# Mutations in a Minibinder for a Nannocystis Hemerythrin HHE Domain Protein

The target is the hemerythrin HHE cation binding domain-containing protein from Nannocystis.

Target sequence: MSEPTIWDLLERDHEALGALLADIQAAPEAAARGLLPRFVCELTAHARAKGSVLYGHLLHDERARAQVVEGLEELERIRAAHADLELLPAGDEKWSVRLAALADAVRTHFRVEKTELLALARQALSEVQATELGARYLAERARIKGDLSCFADSR

Starting binder sequence: MPNIEYQGIILDVISGYLSTIPDDHPDAAFYQDARRKRERYIDAARNGTPEEEAEALAEAREVVRAIGRR

Predicted complex (target, then binder):
Amino acid sequence: MSEPTIWDLLERDHEALGALLADIQAAPEAAARGLLPRFVCELTAHARAKGSVLYGHLLHDERARAQVVEGLEELERIRAAHADLELLPAGDEKWSVRLAALADAVRTHFRVEKTELLALARQALSEVQATELGARYLAERARIKGDLSCFADSR
Amino acid sequence: MPNIEYQGIILDVISGYLSTIPDDHPDAAFYQDARRKRERYIDAARNGTPEEEAEALAEAREVVRAIGRR
Repeated sequence: MSEPTIWDLLERDHEALGALLADIQAAPEAAARGLLPRFVCELTAHARAKGSVLYGHLLHDERARAQVVEGLEELERIRAAHADLELLPAGDEKWSVRLAALADAVRTHFRVEKTELLALARQALSEVQATELGARYLAERARIKGDLSCFADSR
Repeated sequence: MPNIEYQGIILDVISGYLSTIPDDHPDAAFYQDARRKRERYIDAARNGTPEEEAEALAEAREVVRAIGRR
């Protein structure tokens, strides 16, 4: 049995997050609001683990630096879109539009990262290194999830 | 109530970047400034006002942007 690389793990997490996001978009607002804390918790743990393990490492790579910075700007746009969505009271007519904005920001980030940053990262790292980073990614994600509340308060 | 920011990734990225740089690196002023700004953000997130946290985060983002321009 081969150990997964960080590339395998990121793809798996993006697929899981994408599926949950699709469920949220398909659900009525009340149900979507019930699912959203889980999505935010999983996305946060994913983004922080990826930041610590992969992005921090890639900042030493001359070719990847600019794409790391762009990735962080994309993540800030996701945070801002989520914050904007959270400001809405229950039943607000803008719910669907702001949820779509959050979803578009997330999906854009996953797509750009895959095609730009991760393409460069795969060239910069050996398979052995990618497997080692994979193990560290899983450990960091688990640690961060342990520190987070997956069902955050409505505020 | 936890004061944990959802997107604390800037802090994590700086920590990862600094993890391989020895304390006595010849370009110490740059790296010590990065470490100082990381610590300021951690303190502001735990103990500061929302305004203090936002300011410290903006400084931390500038550290990453400065690295990106090198």

Both the structures and the verdicts on each candidate are computed; no binding has been measured.

## 1. Leucine in place of Ile4

The parent sequence is, for now, the starting design. Its Ile4 sits early in helix 1 and has no lasting contact with the target. The mutation exchanges one branched hydrophobic side chain for another of the same size.

Predicted affinity stays about level, so the parent sequence is kept. In the model, Leu4 does reach the target, resting against its Thr44, Ile78 and Arg79. The near-identical size and greasiness of the two residues probably explain why so little changes overall.

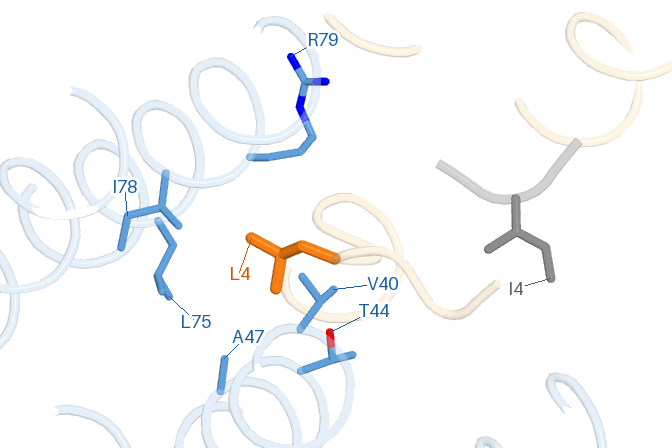
Leucine in place of Ile4, with the old binder laid onto the new pose: old side chain gray, new one orange, and target residues, including Thr44, Ile78 and Arg79, blue. Each close-up shows one of several predicted models, with close polar atoms joined by dashes; a bond that most other predictions lack is treated as absent in the text.

## 2. Threonine in place of Tyr17

Tyr17 lies further along helix 1. Its ring packs against the target's Gly56, Leu59 and His60, and its backbone hydrogen-bonds to His60. Threonine is small and mildly polar, with no ring.

The mutation is predicted to impair binding, and the parent sequence stands. The model does not settle on a trustworthy placement for this candidate, so there are no new contacts to interpret. A likely reason is the loss of the aromatic ring that lay against Leu59 and His60.

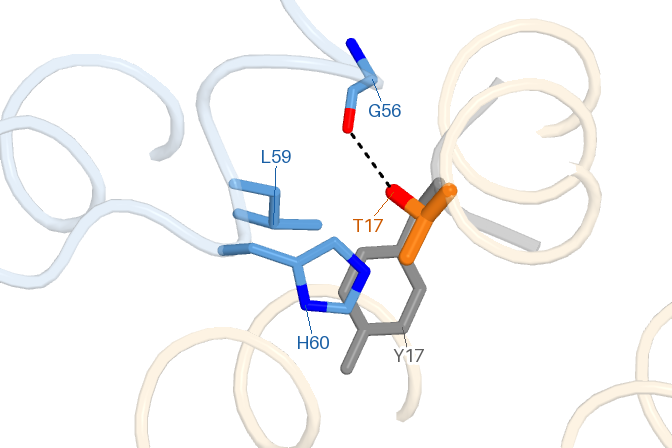
Threonine in place of Tyr17, near the target's Gly56, Leu59 and His60.

## 3. Glutamate in place of Gly68

Gly68 is near the end of helix 3. Having no side chain, it only grazes the target's Arg65 and Val69. Glutamate adds length and a negative charge.

This is a predicted gain, and Glu68 joins the parent sequence. The new side chain lies against the target's Arg65, Ala66 and Val69. There are losses nearby: the binder's Val64 no longer packs on Leu72, and the binder's Arg65 gives up its salt bridge with the target's Glu73. The benefit plausibly comes from placing a negative charge beside the target's positive Arg65.

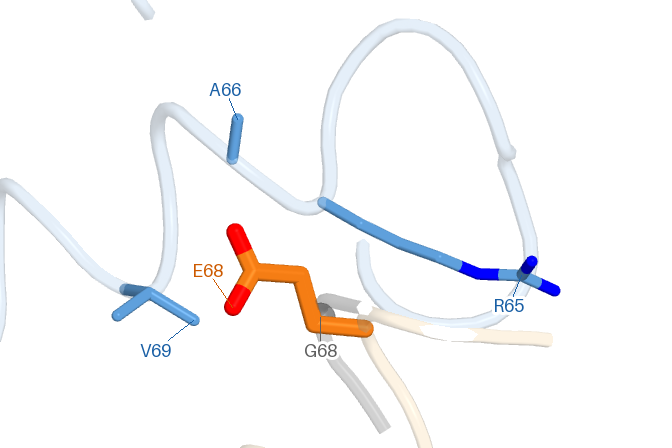
Glutamate in place of Gly68, beside the target's Arg65, Ala66 and Val69.

## 4. Phenylalanine in place of Tyr6

Tyr6, in helix 1, packs against the target's Leu72 and Glu76. Phenylalanine keeps the aromatic ring but drops the hydroxyl group.

By the score, the candidate is neither superior nor inferior, and Tyr6 stays. Phe6 turns up against a different set of target residues: Leu43, Ala47, Ile78 and Arg79. It seems that a greasy ring can find suitable neighbors here with or without the hydroxyl.

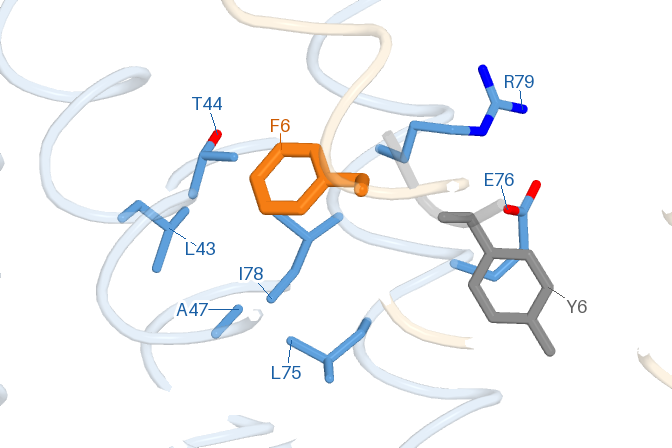
Phenylalanine in place of Tyr6, with target residues including Leu43, Ala47, Glu76 and Arg79.

## 5. Leucine in place of Tyr17

Tyr17 still packs on the target's Gly56, Leu59 and His60, with its backbone hydrogen bond to His60. Leucine, unlike threonine, is strongly hydrophobic and fairly bulky, so this candidate asks whether greasiness alone is enough.

The mutation is computed to be highly unfavorable, and the parent sequence is unchanged. Once more the model offers no placement reliable enough to read contacts from. Since neither leucine nor threonine has an aromatic ring, the ring itself is the likeliest thing missed.

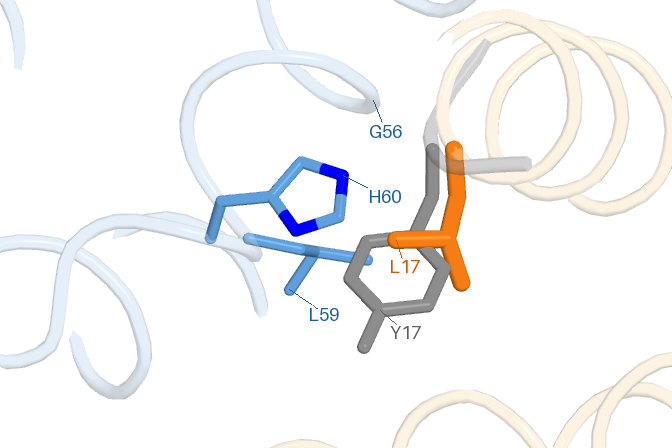
Leucine in place of Tyr17, near the target's Gly56, Leu59 and His60.

## 6. Glutamate in place of Pro2

Pro2 belongs to the loop ahead of helix 1 and packs against the target's Cys41. The mutation replaces a compact, rigid residue with a longer, negatively charged one.

No real change in affinity is predicted, and Pro2 remains. Glu2 makes only glancing contact with the target's Val40, His82 and Glu86. One modest contact has been traded for a few weak ones, which may be why the balance hardly moves.

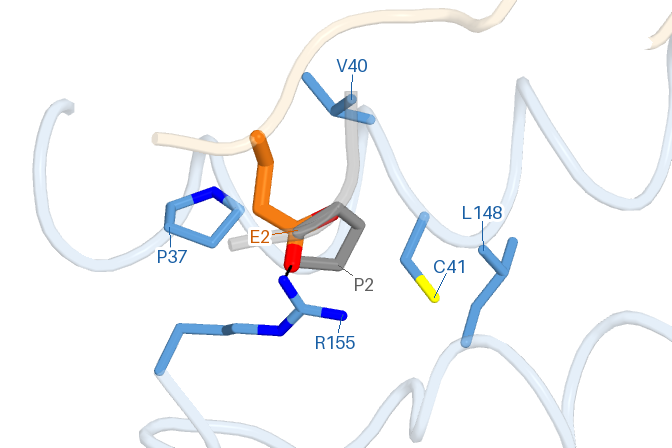
Glutamate in place of Pro2, with target residues including Val40, Cys41 and His82.

## 7. Lysine in place of Gly8

Gly8, in helix 1, just brushes the target's Arg48. Lysine brings a long side chain, but also a positive charge close to another positive charge.

The candidate is superior by the score, so Lys8 is carried forward alongside Glu68. Lys8 packs along Arg48 despite the like charges. Elsewhere, the binder's Glu5 forms a salt bridge with Arg48, Met1 packs on the target's Glu86, and Pro2 packs on its Pro37. Charge at position 8 does not explain the gain; the added side-chain length and the new contacts nearby are more plausible sources.

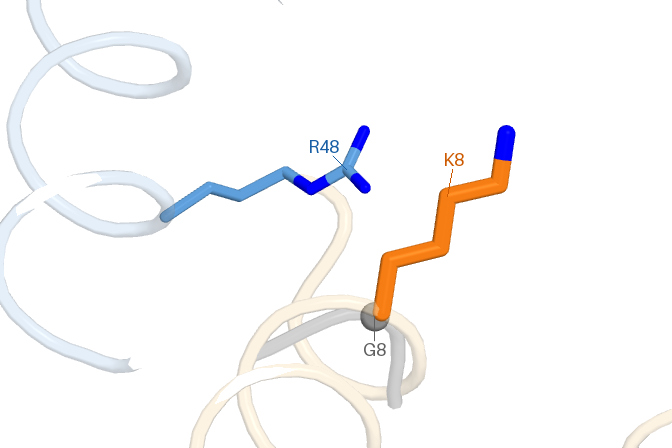
Lysine in place of Gly8, beside the target's Arg48.

## 8. Phenylalanine in place of Tyr6, with Lys8 and Glu68 present

In the updated parent sequence, Tyr6 is better anchored. Its side chain hydrogen-bonds to the backbone of the target's Leu72, and its ring packs on Leu72, Leu75, Glu76 and Arg79. Phenylalanine cannot make that hydrogen bond.

Predicted affinity neither rises nor falls appreciably, and Tyr6 is retained. Phe6 packs on the target's Leu43, Thr44, Ala47, Leu75 and Arg79. Glu5 loses its packing on Thr44, and Arg70 loses a backbone hydrogen bond to the target's Arg65. Greasy contacts made by the ring may offset the missing hydrogen bond.

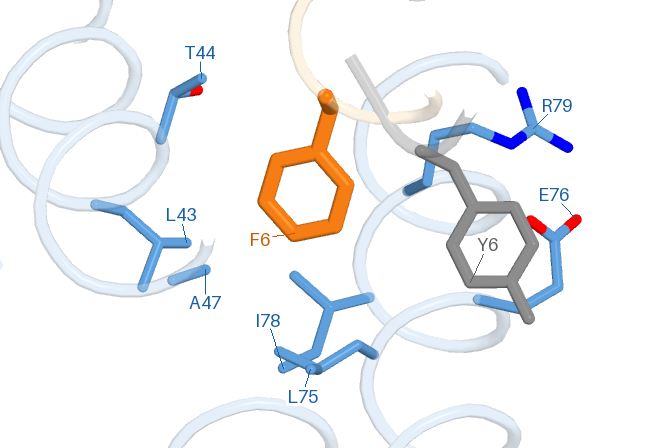
Phenylalanine in place of Tyr6 in the updated parent, with target residues including Leu43, Ala47, Leu75 and Arg79.

## 9. Arginine in place of Glu68

Glu68 packs on the target's Arg65, Ala66 and Val69. Arginine is also long and charged, but its charge is positive, so this candidate tests the sign of the charge.

A predicted loss follows, and Glu68 stays. Arg68 touches the very same target residues. Further away, Met1 leaves the target's Glu86 and Val13 leaves its Leu59. With the local contacts preserved, repulsion between Arg68 and the target's Arg65 is a reasonable explanation.

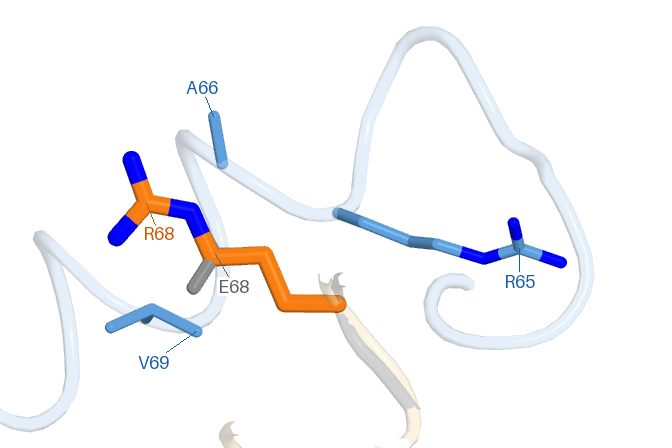
Arginine in place of Glu68, beside the target's Arg65, Ala66 and Val69.

## 10. Asparagine in place of Ser19 and methionine in place of Arg38

This candidate carries two mutations. Ser19 is near the end of helix 1 and Arg38 is in helix 2; neither has a steady contact with the target. One change swaps small polar residues, while the other replaces a positive charge with a flexible hydrophobic chain.

Together they are computed to be highly favorable, and both enter the parent sequence. Neither Asn19 nor Met38 touches the target, yet the whole pose shifts. Met1 now packs on the target's Arg79 and makes a backbone hydrogen bond to His82, and Asn3 also packs on Arg79. In exchange, Met1 leaves Glu86, Pro2 leaves Pro37 and Ile4 leaves Arg79. The contacts do not show why the gain is so large, and the two mutations cannot be credited separately.

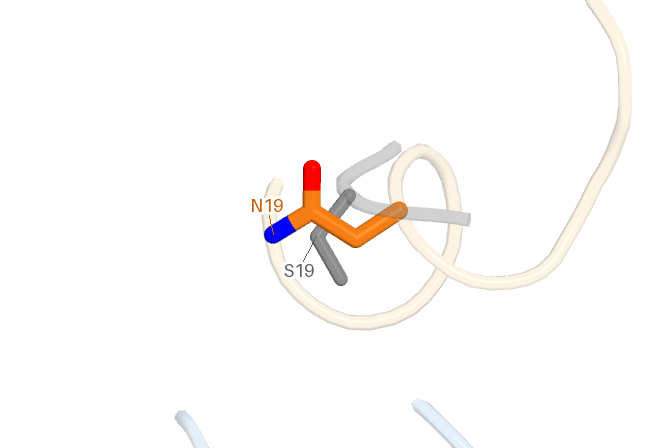
Asparagine in place of Ser19, where no target residue is close enough to be drawn.

## 11. Phenylalanine in place of Tyr6, in the shifted pose

Tyr6 keeps its side-chain hydrogen bond to the backbone of the target's Leu72 and its packing on Leu72, Leu75, Glu76 and Arg79. The mutation again removes only the hydroxyl.

The two versions are predicted to bind about equally well, so the parent sequence keeps Tyr6. This time Phe6 packs on exactly the residues that Tyr6 did, and Val64 gains contact with the target's Val69. The ring appears to matter more than the hydrogen bond.

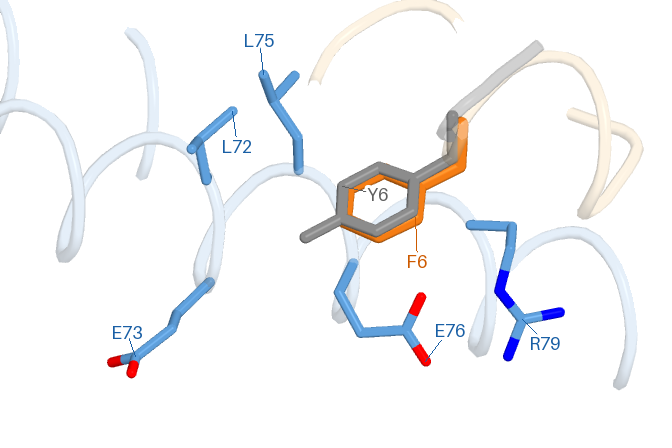
Phenylalanine in place of Tyr6 in the shifted pose, with the target's Leu72, Glu73, Leu75, Glu76 and Arg79.

## 12. Leucine in place of Ala34

Ala34 is in helix 2, away from the target. Leucine is larger and more hydrophobic.

The mutation is predicted to improve binding, and Leu34 is carried forward. It makes no target contact itself; the differences appear in helix 3. Leu57 now packs on the target's Arg79, and Arg61 packs on and forms a salt bridge with Glu76. Glu68 is no longer close to the like-charged Glu73, though Asn3 loses Arg79 and Ile10 loses Leu72. Any effect must be indirect, perhaps through how the bulkier residue sits within the binder, but the contacts cannot confirm this.

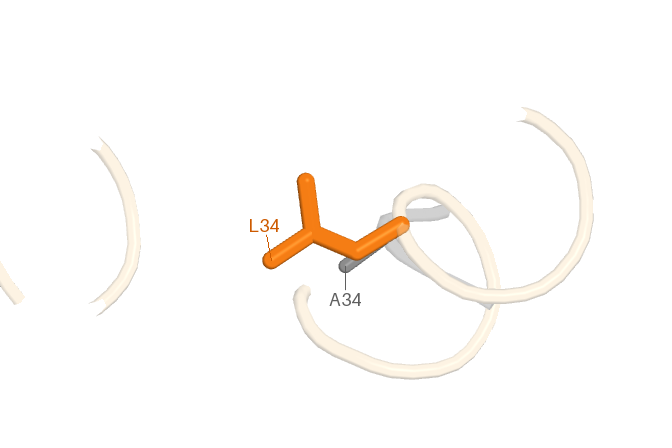
Leucine in place of Ala34, where no target residue is close enough to be drawn.

## 13. Glutamate in place of Leu57 and alanine in place of Val64

Both mutations are in helix 3. Leu57 packs on the target's Arg79, and Val64 packs on its Leu72. One becomes negatively charged; the other becomes smaller.

The pair is inferior by the score, and the parent sequence is unchanged. Glu57 does form a salt bridge with Arg79, while Ala64 barely meets Val69 and Leu72. Asn3 packs on Arg79 and Thr20 hydrogen-bonds to His60, but Glu68 again nears Glu73, and Ile67 loses its backbone hydrogen bond to the target's Arg65. The reduced hydrophobic contact at position 64 may contribute, though the pair cannot be untangled.

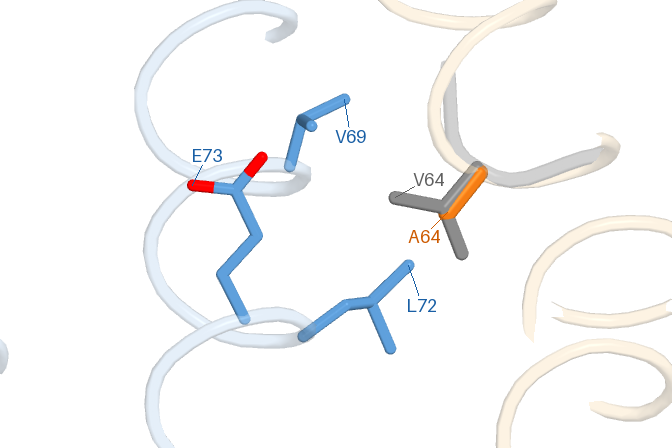
Alanine in place of Val64, near the target's Val69, Leu72 and Glu73.

## 14. Isoleucine in place of Met1

Met1, in the loop before helix 1, packs on the target's Arg79 and makes a backbone hydrogen bond to His82. Isoleucine is also hydrophobic, but shorter and branched.

Predicted affinity falls, and Met1 stays. Ile1 packs on the target's Leu43, Leu75 and Arg79, but the hydrogen bond to His82 is gone. Helix 3 suffers too: Leu57 leaves Arg79, Arg61 loses its contact and salt bridge with Glu76, and Glu68 comes close to Glu73. The lost polar contacts probably outweigh the new greasy ones.

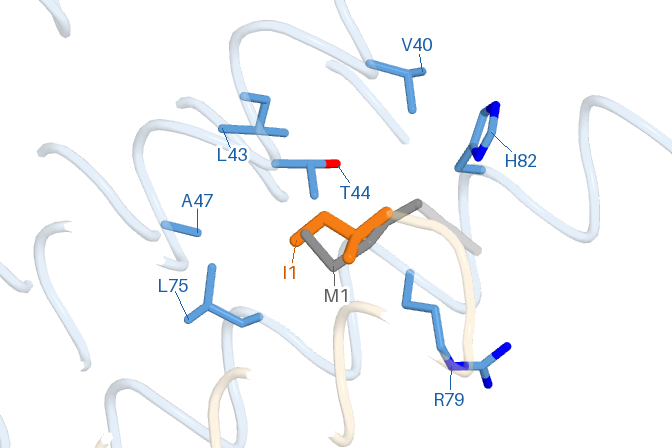
Isoleucine in place of Met1, with target residues including Leu43, Leu75, Arg79 and His82.

## 15. Lysine in place of Arg61

Arg61, in helix 3, packs on the target's Glu76 and forms a salt bridge with it. Lysine is also long and positively charged.

The computed effect is neutral, and Arg61 remains. Lys61 keeps both the packing and the salt bridge, although it also comes near the target's positive Arg79, and Glu68 nears Glu73. Preserving the positive charge opposite Glu76 is the likely reason that so little changes.

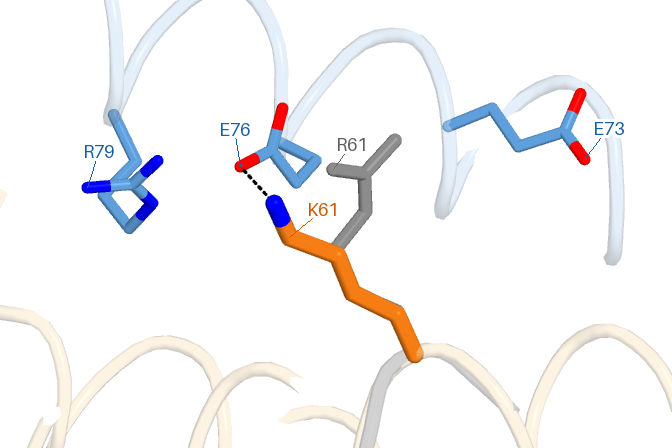
Lysine in place of Arg61, near the target's Glu73, Glu76 and Arg79.

## 16. Lysine in place of Tyr6

Tyr6 packs on the target's Leu72, Leu75, Glu76 and Arg79, with its side chain hydrogen-bonded to the backbone of Leu72. Lysine gives up the ring for a flexible, positively charged chain.

A large predicted loss results, and the parent sequence keeps Tyr6. Lys6 packs on Glu76 and forms a salt bridge with it, but its other contacts vanish. Met1 loses Arg79 and His82, and Glu5 loses Leu148, while Pro2 gains Pro37 and Ile4 gains Ile78 and Arg79. One salt bridge apparently cannot replace an aromatic ring at this mostly greasy spot.

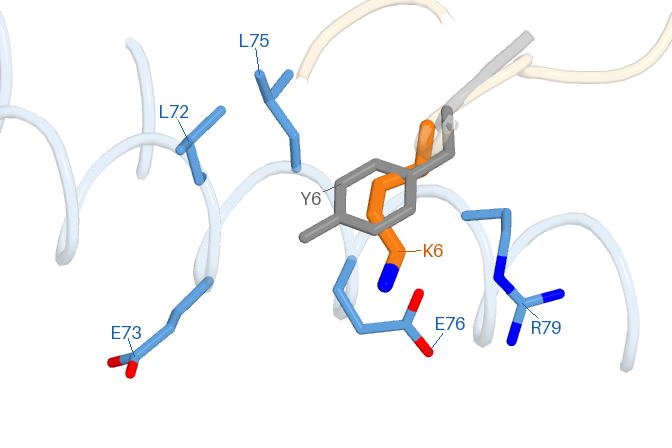
Lysine in place of Tyr6, with the target's Leu72, Glu73, Leu75, Glu76 and Arg79.

## The final design

The best design by prediction is the parent sequence as it stood after leucine replaced Ala34. It carries Lys8, Asn19, Leu34, Met38 and Glu68, and its predicted advantage over the starting design is large.

Final binder sequence: MPNIEYQKIILDVISGYLNTIPDDHPDAAFYQDLRRKMERYIDAARNGTPEEEAEALAEAREVVRAIERR

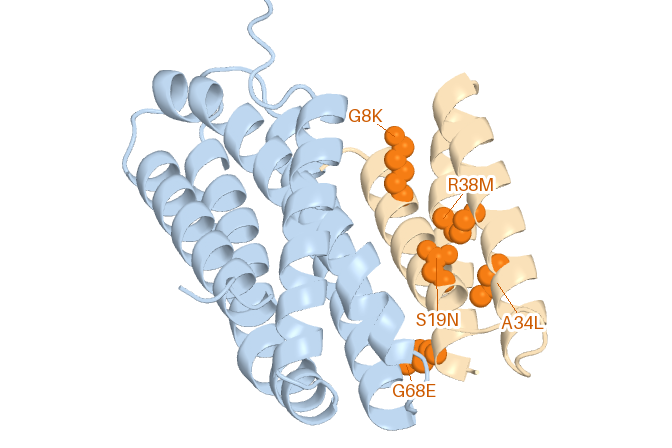
The whole final complex, with the target pale blue, the binder pale orange, and the side chains that differ from the start shown as orange spheres.

## What this target wants from a binder

The predictions favor a helix 1 that presents aromatic and greasy side chains to the target. Position 17 calls for tyrosine, beside Gly56, Leu59 and His60; both non-aromatic replacements are predicted to do worse. Position 6 wants an aromatic ring near Leu72 and Leu75. Tyrosine and phenylalanine score alike there, while lysine fares much worse. Ile9 and Val13 add hydrophobic contacts between these positions, but no mutation tests them.

Charge should be matched to its surroundings. Position 68 favors glutamate near the target's Arg65 and disfavors arginine. Position 61 accepts either arginine or lysine opposite Glu76. Glu5 and Asp12 both form salt bridges with Arg48, though neither is tested. Lysine at position 8 is a caution against judging by charge alone: it is favored over glycine even beside Arg48.

At the start of the chain, Met1 is preferred to isoleucine, whereas positions 2 and 4 tolerate the changes tried. In helix 3, replacing Leu57 and Val64 together is unfavorable, but which change is to blame remains open.

Positions away from the interface also count. Leucine at 34 is favored, as is the pair Asn19 and Met38, whose separate contributions are unknown. What to avoid, then, is losing the rings at 6 and 17, placing a positive charge at 68, and assuming that a new salt bridge will make up for lost hydrophobic contact.